# Fitting a nanobody to an iron-sulfur cluster biosynthesis protein

The surface this nanobody covers is a patch of strands and adjoining loops, where aromatic side chains lie among acidic and basic ones. It belongs to the target, an iron-sulfur cluster biosynthesis family protein from Bacillales.

Target sequence: MQAHERLITILRSAILSNVRKGRFLIGGVERDFDVFGTEILGNIIRVKFYLDEFEGPVTHASLLDHDYVMLVSGNVNFSKEDDGFMYVFDVPVISGEVVKP

Starting nanobody: QVQLVETGGGLVQAGGSLRLSCATSGFTFSKKAMGWYRQAPGKERELVASIISGGTAEYADSVKGRFTISRDNAKNTISLEMNSLKPDDTAVYYCNIVGDVSYIRNNWGQGTQVTVSS

Folding the sequences together gives this model.
Amino acid sequence: MQAHERLITILRSAILSNVRKGRFLIGGVERDFDVFGTEILGNIIRVKFYLDEFEGPVTHASLLDHDYVMLVSGNVNFSKEDDGFMYVFDVPVISGEVVKP
Amino acid sequence: QVQLVETGGGLVQAGGSLRLSCATSGFTFSKKAMGWYRQAPGKERELVASIISGGTAEYADSVKGRFTISRDNAKNTISLEMNSLKPDDTAVYYCNIVGDVSYIRNNWGQGTQVTVSS
């Protein structure tokens, strides 16, 4: 089954209209950041956050909607230094049905 | 104390140009990503352009190719060059930091009104 461009456009718009914040666990403390920018890369929406504050190990990252509900999340493992750091979520746009064996 | 002062708004005909400026003080400007937001009556404030210290910029799709954000780290200012203006660009424009939500976003300036007539 093939997804047509209008369906892809609808899904992109739904994702873009719902992403609001990035939440990062930095040094054991939850910190929220505004979206810096987004980019459309075919069937992936890239959501960027500029982490301008805080230092320490970053152990969890999540993308939140306007109600602070997680849309995408995962464990991460990097150190945030004093410099600003651009963190990127790549959100896949999935338009197909489940493929049967 | 963080201060953000927007200037350069005005009334312009569709297709015209304006240049907005934002003077900042009270924070380490070179450490922060900066952005221009706009708010039309009855609408939520939206980010239209953002820029990091090194000059990498992002734009909302609605203004891409027409607006250019720039920054002067020596003067602690950002600017927004607006070309090919449309009536839909009518809004109050605000500058602010783009980053940690809990800390800096409570420092909104008065904004500058941009009105684009048809």
């Amino acid at each position: 089954m093939q997804a047509h461009e209008r369906l892809i456009t609808i899904l992109r718009s739904a994702i873009l209209s719902n992403v609001r914040k990035g939440r990062f666990l930095i040094g054991g403390v939850e910190r929220d950041f505004d979206v810096f920018g987004t980019e459309i890369l075919g069937n992936i929406i890239r959501v960027k956050f500029y982490l301008d504050e805080f230092e320490g190990p970053v152990t969890h990252a999540s993308l939140l909607d306007h109600d602070y509900v997680m849309l995408v999340s995962g464990n991460v493992n990097f150190s945030k230094e004093d410099d600003g750091f651009m963190y990127v979520f790549d959100v896949p746009v999935i338009s197909g049905e489940v493929v049967k064996p | 104390q963080v201060q953000l002062v927007e200037t350069g708004g005005g009334l312009v005909q569709a297709g015209g140009s304006l240049r907005l400026s934002c003077a900042t003080s009270g924070f380490t400007f070179s450490k922060k990503a900066m952005g221009w937001y706009r708010q039309a009556p009855g609408k939520e404030r939206e980010l239209v352009a953002s820029i990091i210290s090194g000059g990498t910029a992002e734009y909302a799709d609605s203004v891409k190719g027409r607006f250019t954000i720039s920054r002067d780290n020596a003067k602690n200012t950002i600017s927004l060059e607006m070309n090919s203006l449309k009536p839909d660009d009518t809004a109050v424009y605000y500058c602010n930091i783009v980053g940690d939500v809990s800390y800096i976003r409570n420092n909104w300036g008065q904004g500058t009104q941009v009105t684009v007539s048809s």

All structures and binding effects described here are computed predictions, with none measured. Numbering is sequential along each chain and follows no antibody scheme. Each round makes substitutions in the running best, initially the starting nanobody, and is judged against it.

## The acidic loops and the strand at target Phe36

Round 1 tries Lys31Leu/Val98Leu. Binder Lys31, in CDR1, forms salt bridges with target Glu53 and Asp82, while Val98 in CDR3 rests on target Phe36. The pair ranks far worse, and no reliable pose emerges. Lost charge pairing or crowding by the longer leucine at 98 could be responsible.

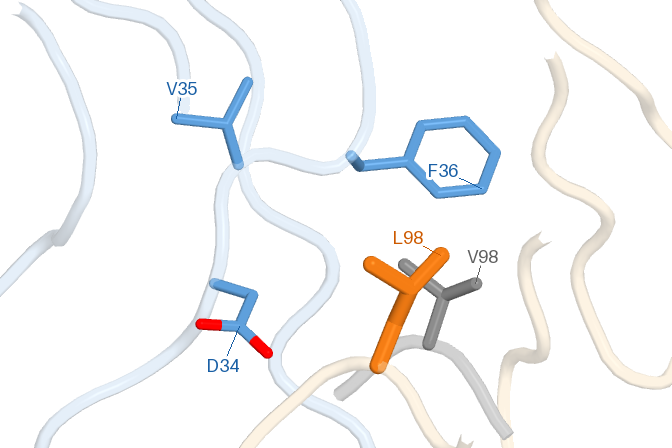
Val98Leu beside target Asp34, Val35 and Phe36, with the old side chain gray, the new one orange and target residues blue. Each close-up shows one of several predicted models, with close polar atoms joined by dashes; the text goes by what most predictions agree on, which may be fewer bonds.

Round 2 brings in Ile51Leu/Asp100Arg. Ile51 in CDR2 only grazes target Phe36. Asp100 in CDR3 lies against target Phe33, Glu53 and Phe54, and its backbone hydrogen-bonds to target Asp52. This design ranks better and becomes the running best. The arginine keeps the packing and adds a salt bridge to target Glu53, despite the nearby positive charge of target Arg31, while the leucine stays peripheral. Removing an acid from beside another acid plausibly helps, though neither substitution is tested alone.

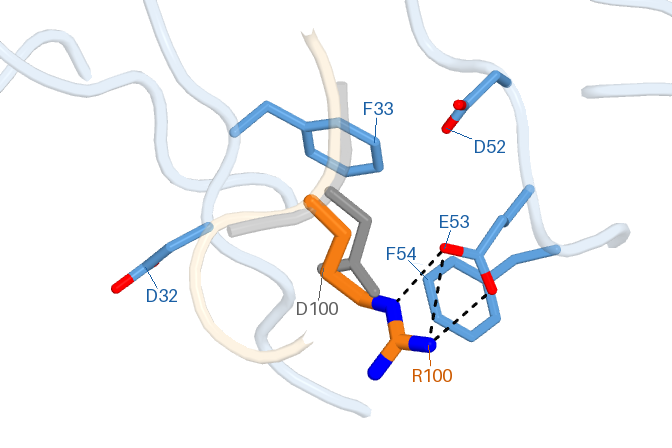
Asp100Arg among target Phe33, Asp52, Glu53 and Phe54.

In round 3, Glu58Lys/Arg100Lys alters two salt-bridging residues. Binder Glu58, in CDR2, pairs with target Lys48 and touches target Phe36 and Gly37; binder Arg100 pairs with target Glu53. The result ranks far worse and cannot be placed with confidence. The charge reversal at 58 is the likelier culprit, since it would set one lysine against another.

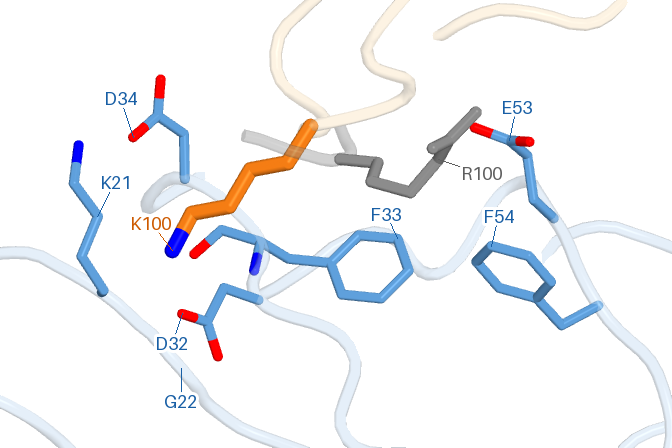
Arg100Lys, overlaid on the earlier design's pose, near target Phe33, Glu53 and Phe54.

Round 4 tests Arg100Ser alone, replacing the side chain that bridges to target Glu53. It ranks about the same, so arginine stays. Serine touches the same three target residues, hydrogen-bonds to Glu53 and makes a backbone hydrogen bond to target Asp52, although binder Val101 loses its packing against target Asp34. A positive charge at 100 therefore seems dispensable.

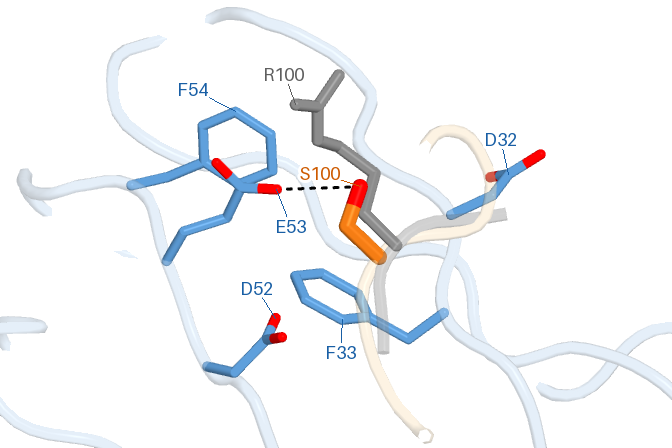
Arg100Ser with target Phe33, Asp52, Glu53 and Phe54.

Round 5 combines Ser50Tyr/Ile97Val. Binder Ser50, in CDR2, sits against target Phe36 and hydrogen-bonds to its backbone, whereas Ile97 in CDR3 hardly reaches target Asp52. The variant ranks far worse, with no dependable pose. A tyrosine ring probably cannot fit where a small hydroxyl approaches the target's main chain, but the change at 97 may contribute.

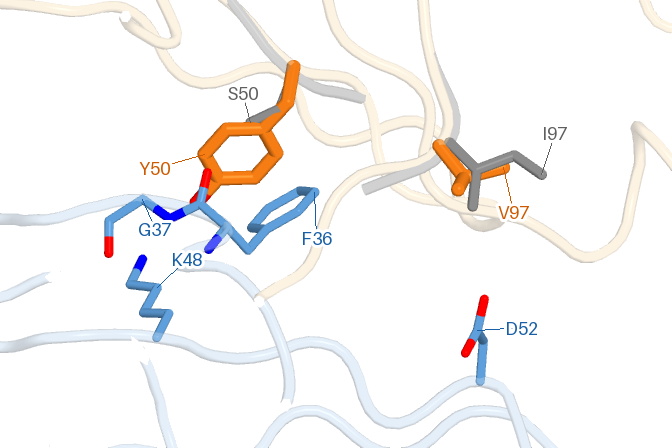
Ser50Tyr/Ile97Val, superimposed on the earlier pose, with target Phe36, Gly37, Lys48 and Asp52.

## CDR3 along target residues 32 to 36

Round 6 makes Gly99Lys/Val101Tyr. Binder Gly99 and Val101 form main-chain hydrogen bonds with the backbone of target Asp34 and Asp32, respectively. The valine also packs against both of those residues and target Lys21 and Phe33. This combination ranks far worse, and its placement is uncertain. Backbone pairing needs the chains to lie close together, which either larger side chain might prevent.

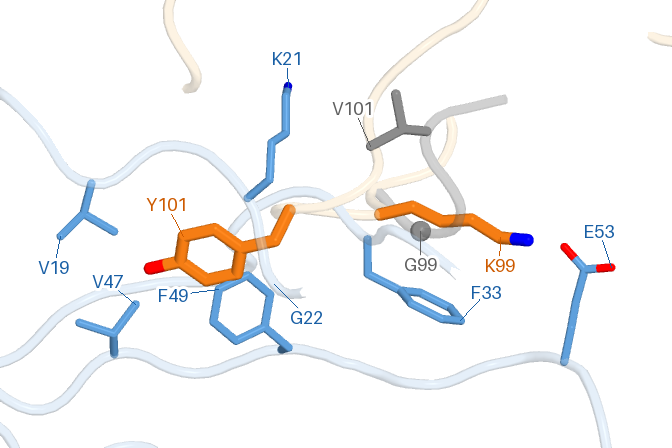
Gly99Lys/Val101Tyr, laid onto the earlier pose, near target Val19, Lys21, Phe33 and Glu53.

Val98His/Tyr103Lys follows in round 7. Binder Val98 leans on target Phe36, and Tyr103 in CDR3 just brushes target Glu53. The design ranks far worse and yields no trustworthy pose. A polar imidazole may be a poor replacement for valine against the phenyl ring, though its effect cannot be separated from the loss of tyrosine.

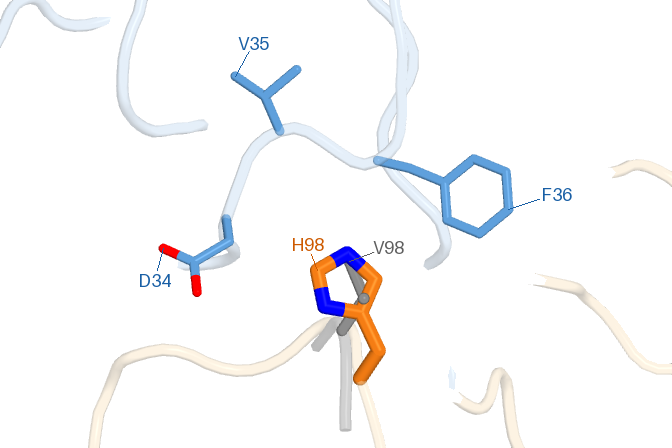
Val98His next to target Asp34, Val35 and Phe36.

Round 8 introduces Val101Ile/Ile104Gly, both in CDR3. Val101 lies against target Lys21 and the stretch beginning at Asp32, and binder Ile104 touches target Asp34. The pair ranks better, and both substitutions are carried forward. Ile101 has the same partners as valine and keeps the backbone bond to target Asp32, while Gly104 makes no lasting target contact. The extra carbon may fill the site more snugly, or glycine may let the loop settle; the contacts alone do not explain the gain.

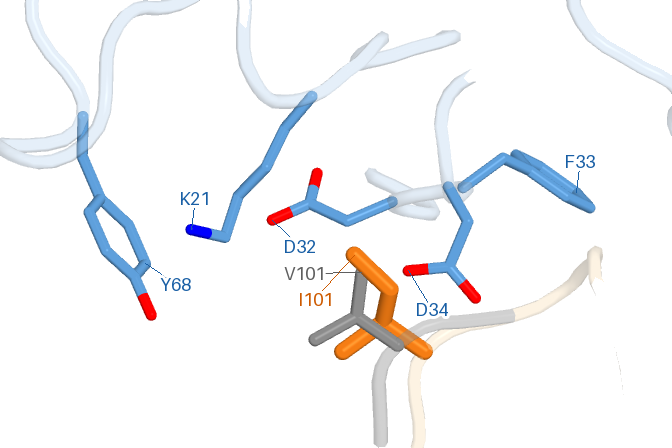
Val101Ile with target Lys21, Asp32, Phe33, Asp34 and Tyr68.

Round 9 applies Lys31Ser/Ile101Val. By now binder Lys31 only skims target Tyr50, Asp52 and Asp82, and binder Ile101 packs along target Lys21, Asp32, Phe33 and Asp34. Against the running best, this ranks far worse. Valine retains all of isoleucine's partners, and serine loses only the faint touch on target Asp82, so the contacts say little about so large a drop. Less nonpolar bulk at 101 and less positive charge near the acidic loops are both possible causes.

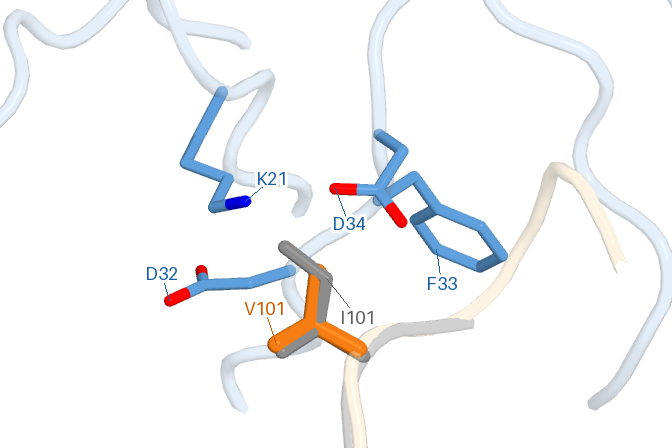
Ile101Val against target Lys21, Asp32, Phe33 and Asp34.

Round 10 changes just one residue, with Val98Asn replacing the valine that rests on target Phe36. It ranks far worse. Asparagine still touches the ring and even adds a hydrogen bond to the backbone of target Val35, but that bond probably fails to repay the cost of stripping water from an amide. A preference for a compact, nonpolar side chain would also fit the earlier leucine and histidine pairs.

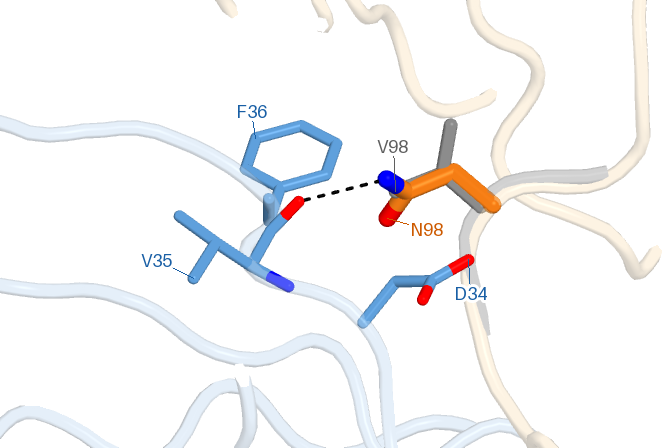
Val98Asn alongside target Asp34, Val35 and Phe36.

## The aromatic patches at target Phe54 and Phe36

Round 11 tries Arg100Tyr. The binder's arginine lies on target Phe33, Glu53 and Phe54, with a salt bridge to Glu53 and a backbone hydrogen bond to target Asp52. Tyrosine ranks better and joins the running best. It gives up the salt bridge, keeps the other contacts and reaches target Arg31, while binder Tyr103 gains packing against target Lys21. A broad, neutral ring likely suits the two phenylalanines and can lie beside the target's arginine without repulsion.

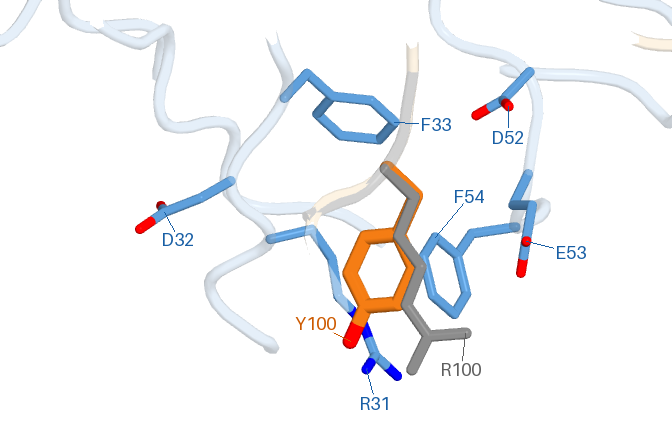
Arg100Tyr among target Arg31, Phe33, Glu53 and Phe54.

Round 12 turns to CDR2 with Ser50Asp/Ile52Leu. Binder Ser50 hydrogen-bonds to the backbone of target Phe36, and binder Ile52 nestles against target Phe36, Tyr50 and Met86. The pair ranks far worse, leaving no convincing pose. Burying a carboxylate beside an aromatic ring is probably costly, and leucine's different branching may also disturb the fit.

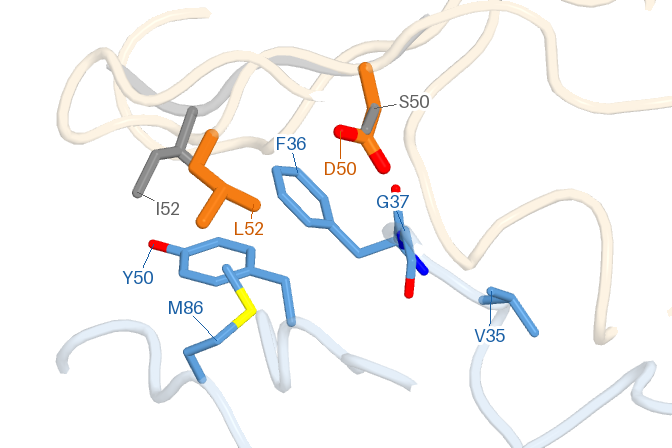
Ser50Asp/Ile52Leu, overlaid on the earlier pose, with target Phe36, Tyr50 and Met86.

In round 13 the substitutions are Ser50Asp/Glu58Asn. Both original binder residues touch target Phe36, and the glutamate also pairs with target Lys48. This variant ranks far worse and has no well-defined pose. Aspartate at 50 is shared with the previous round, which makes it a suspect, but asparagine at 58 would also forfeit the salt bridge.

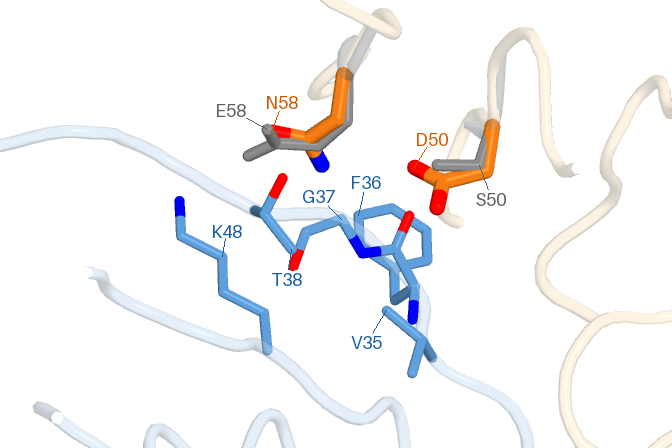
Ser50Asp/Glu58Asn, set onto the earlier pose, near target Phe36, Gly37 and Lys48.

Round 14 tests Tyr100Val, replacing the ring that spans target Arg31, Phe33, Glu53 and Phe54. Valine ranks worse. It keeps the last three partners but no longer reaches Arg31. Elsewhere, binder Gly99 loses a hydrogen bond to target Asp34, and binder Tyr103 loses its packing on target Lys21. The ring at 100 thus appears to support neighboring CDR3 contacts as well as making its own.

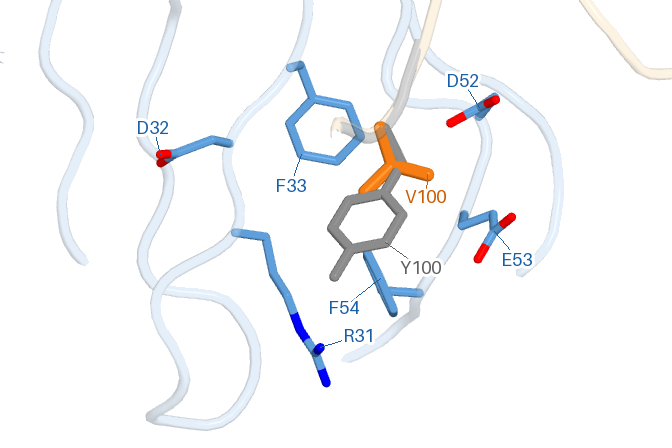
Tyr100Val with target Arg31, Phe33, Glu53 and Phe54.

## Around target Lys21, Arg31 and Asp32

Round 15 pairs Leu51Phe/Ile101Met. Binder Leu51 has only a glancing contact with target Phe36, while binder Ile101 sits against target Lys21, Asp32, Phe33 and Asp34. The design ranks far worse. Both new residues keep the old partners, and binder Tyr100 gains a hydrogen bond to target Arg31. However, binder Gly99 loses a hydrogen bond to target Asp34, and binder Tyr103 loses both its packing on target Lys21 and its hydrogen bond to target Asp32. Flexible methionine may brace the loop less well than isoleucine, or phenylalanine may strain the nanobody internally.

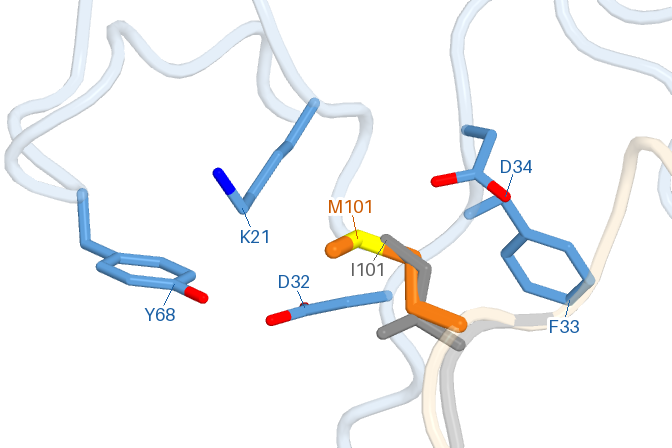
Ile101Met beside target Lys21, Asp32, Phe33, Asp34 and Tyr68.

Round 16 uses Gly54Arg/Tyr100Ser. Binder Gly54, in CDR2, has no persistent target contact, and binder Tyr100 covers the patch between target Arg31 and Phe54. Together the substitutions rank far worse. The new arginine finds no steady partner, while serine hydrogen-bonds to target Glu53 but misses target Arg31. Also gone are binder Lys32's salt bridge to target Glu53, a Gly99 hydrogen bond to target Asp34 and Tyr103's packing on target Lys21. The last two losses echo round 14 and point toward the missing ring, though the arginine may add to the damage.

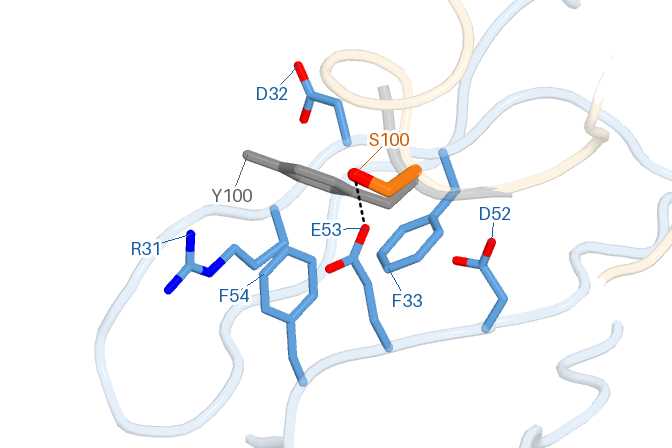
Tyr100Ser among target Arg31, Phe33, Asp52, Glu53 and Phe54.

Round 17 makes Ala33Asp/Tyr103Phe. Binder Ala33, in CDR1, tucks against target Phe36 and Tyr50. Binder Tyr103 touches target Lys21, Asp32 and Tyr68 and hydrogen-bonds to that aspartate. The outcome is a design that ranks far worse, without a reliable pose. A charge pushed against two aromatic rings is a likely problem, and phenylalanine also lacks tyrosine's hydrogen-bonding hydroxyl.

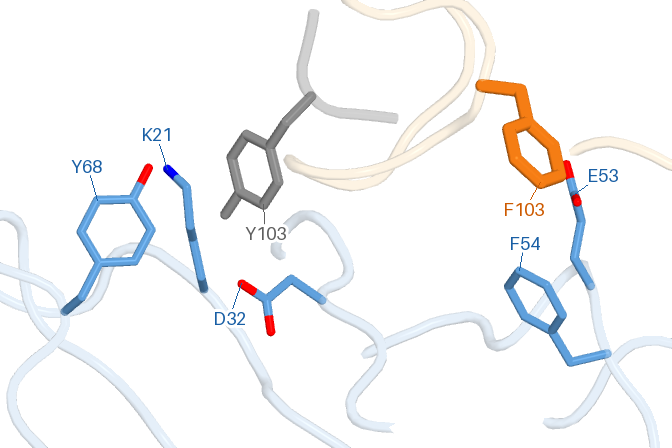
Tyr103Phe, superimposed on the earlier pose, near target Lys21, Asp32 and Tyr68.

## The interface as a whole

The best design overall comes from round 11 and carries Ile51Leu/Asp100Tyr/Val101Ile/Ile104Gly. It ranks far better than the starting nanobody, and its interface is predicted with confidence.

Final sequence: QVQLVETGGGLVQAGGSLRLSCATSGFTFSKKAMGWYRQAPGKERELVASLISGGTAEYADSVKGRFTISRDNAKNTISLEMNSLKPDDTAVYYCNIVGYISYGRNNWGQGTQVTVSS

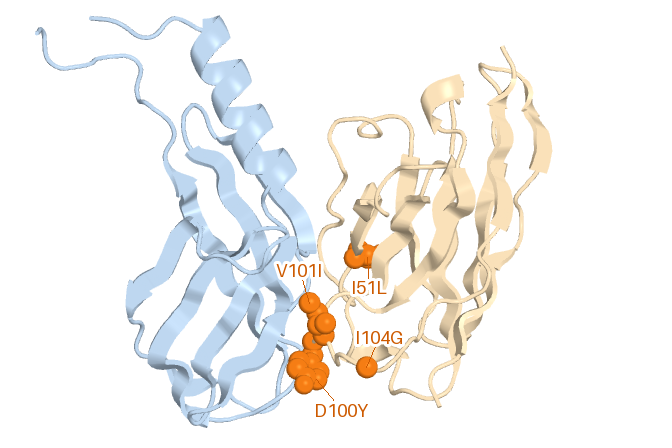
The whole final complex, with the target pale blue, the binder pale orange and side chains that differ from the start as orange spheres.

The predictions favor a close-fitting cradle around target Phe36, built from binder Ala33, Leu47, Ser50, Ile52 and Val98. That means small, uncharged side chains at 33 and 50, with a hydroxyl at 50 to reach the target's backbone, and aliphatic ones at the other positions. The case for valine at 98 is the most direct, because that position is tested alone. Salt bridges surround this center: binder Glu58 with target Lys48, binder Lys32 with target Asp52 and Glu53, and framework Glu44 with target Arg20.

Along CDR3, the favored design pairs the backbones of Gly99 and Ile101 with target Asp34 and Asp32. Tyrosine is the best residue tried at binder position 100, where broad aromatic contact is predicted to be worth more than a salt bridge. Binder Tyr103 extends the interface to target Lys21 and Tyr68 and hydrogen-bonds to target Asp32.

The changes to avoid, judging mostly from paired substitutions, are added charge or bulk around target Phe36, loss of the acid facing target Lys48, and long or bulky replacements at binder positions 99 and 101. An extra hydrogen bond is not enough reason to accept a substitution, since the predictions favor snug packing and an undisturbed CDR3 backbone.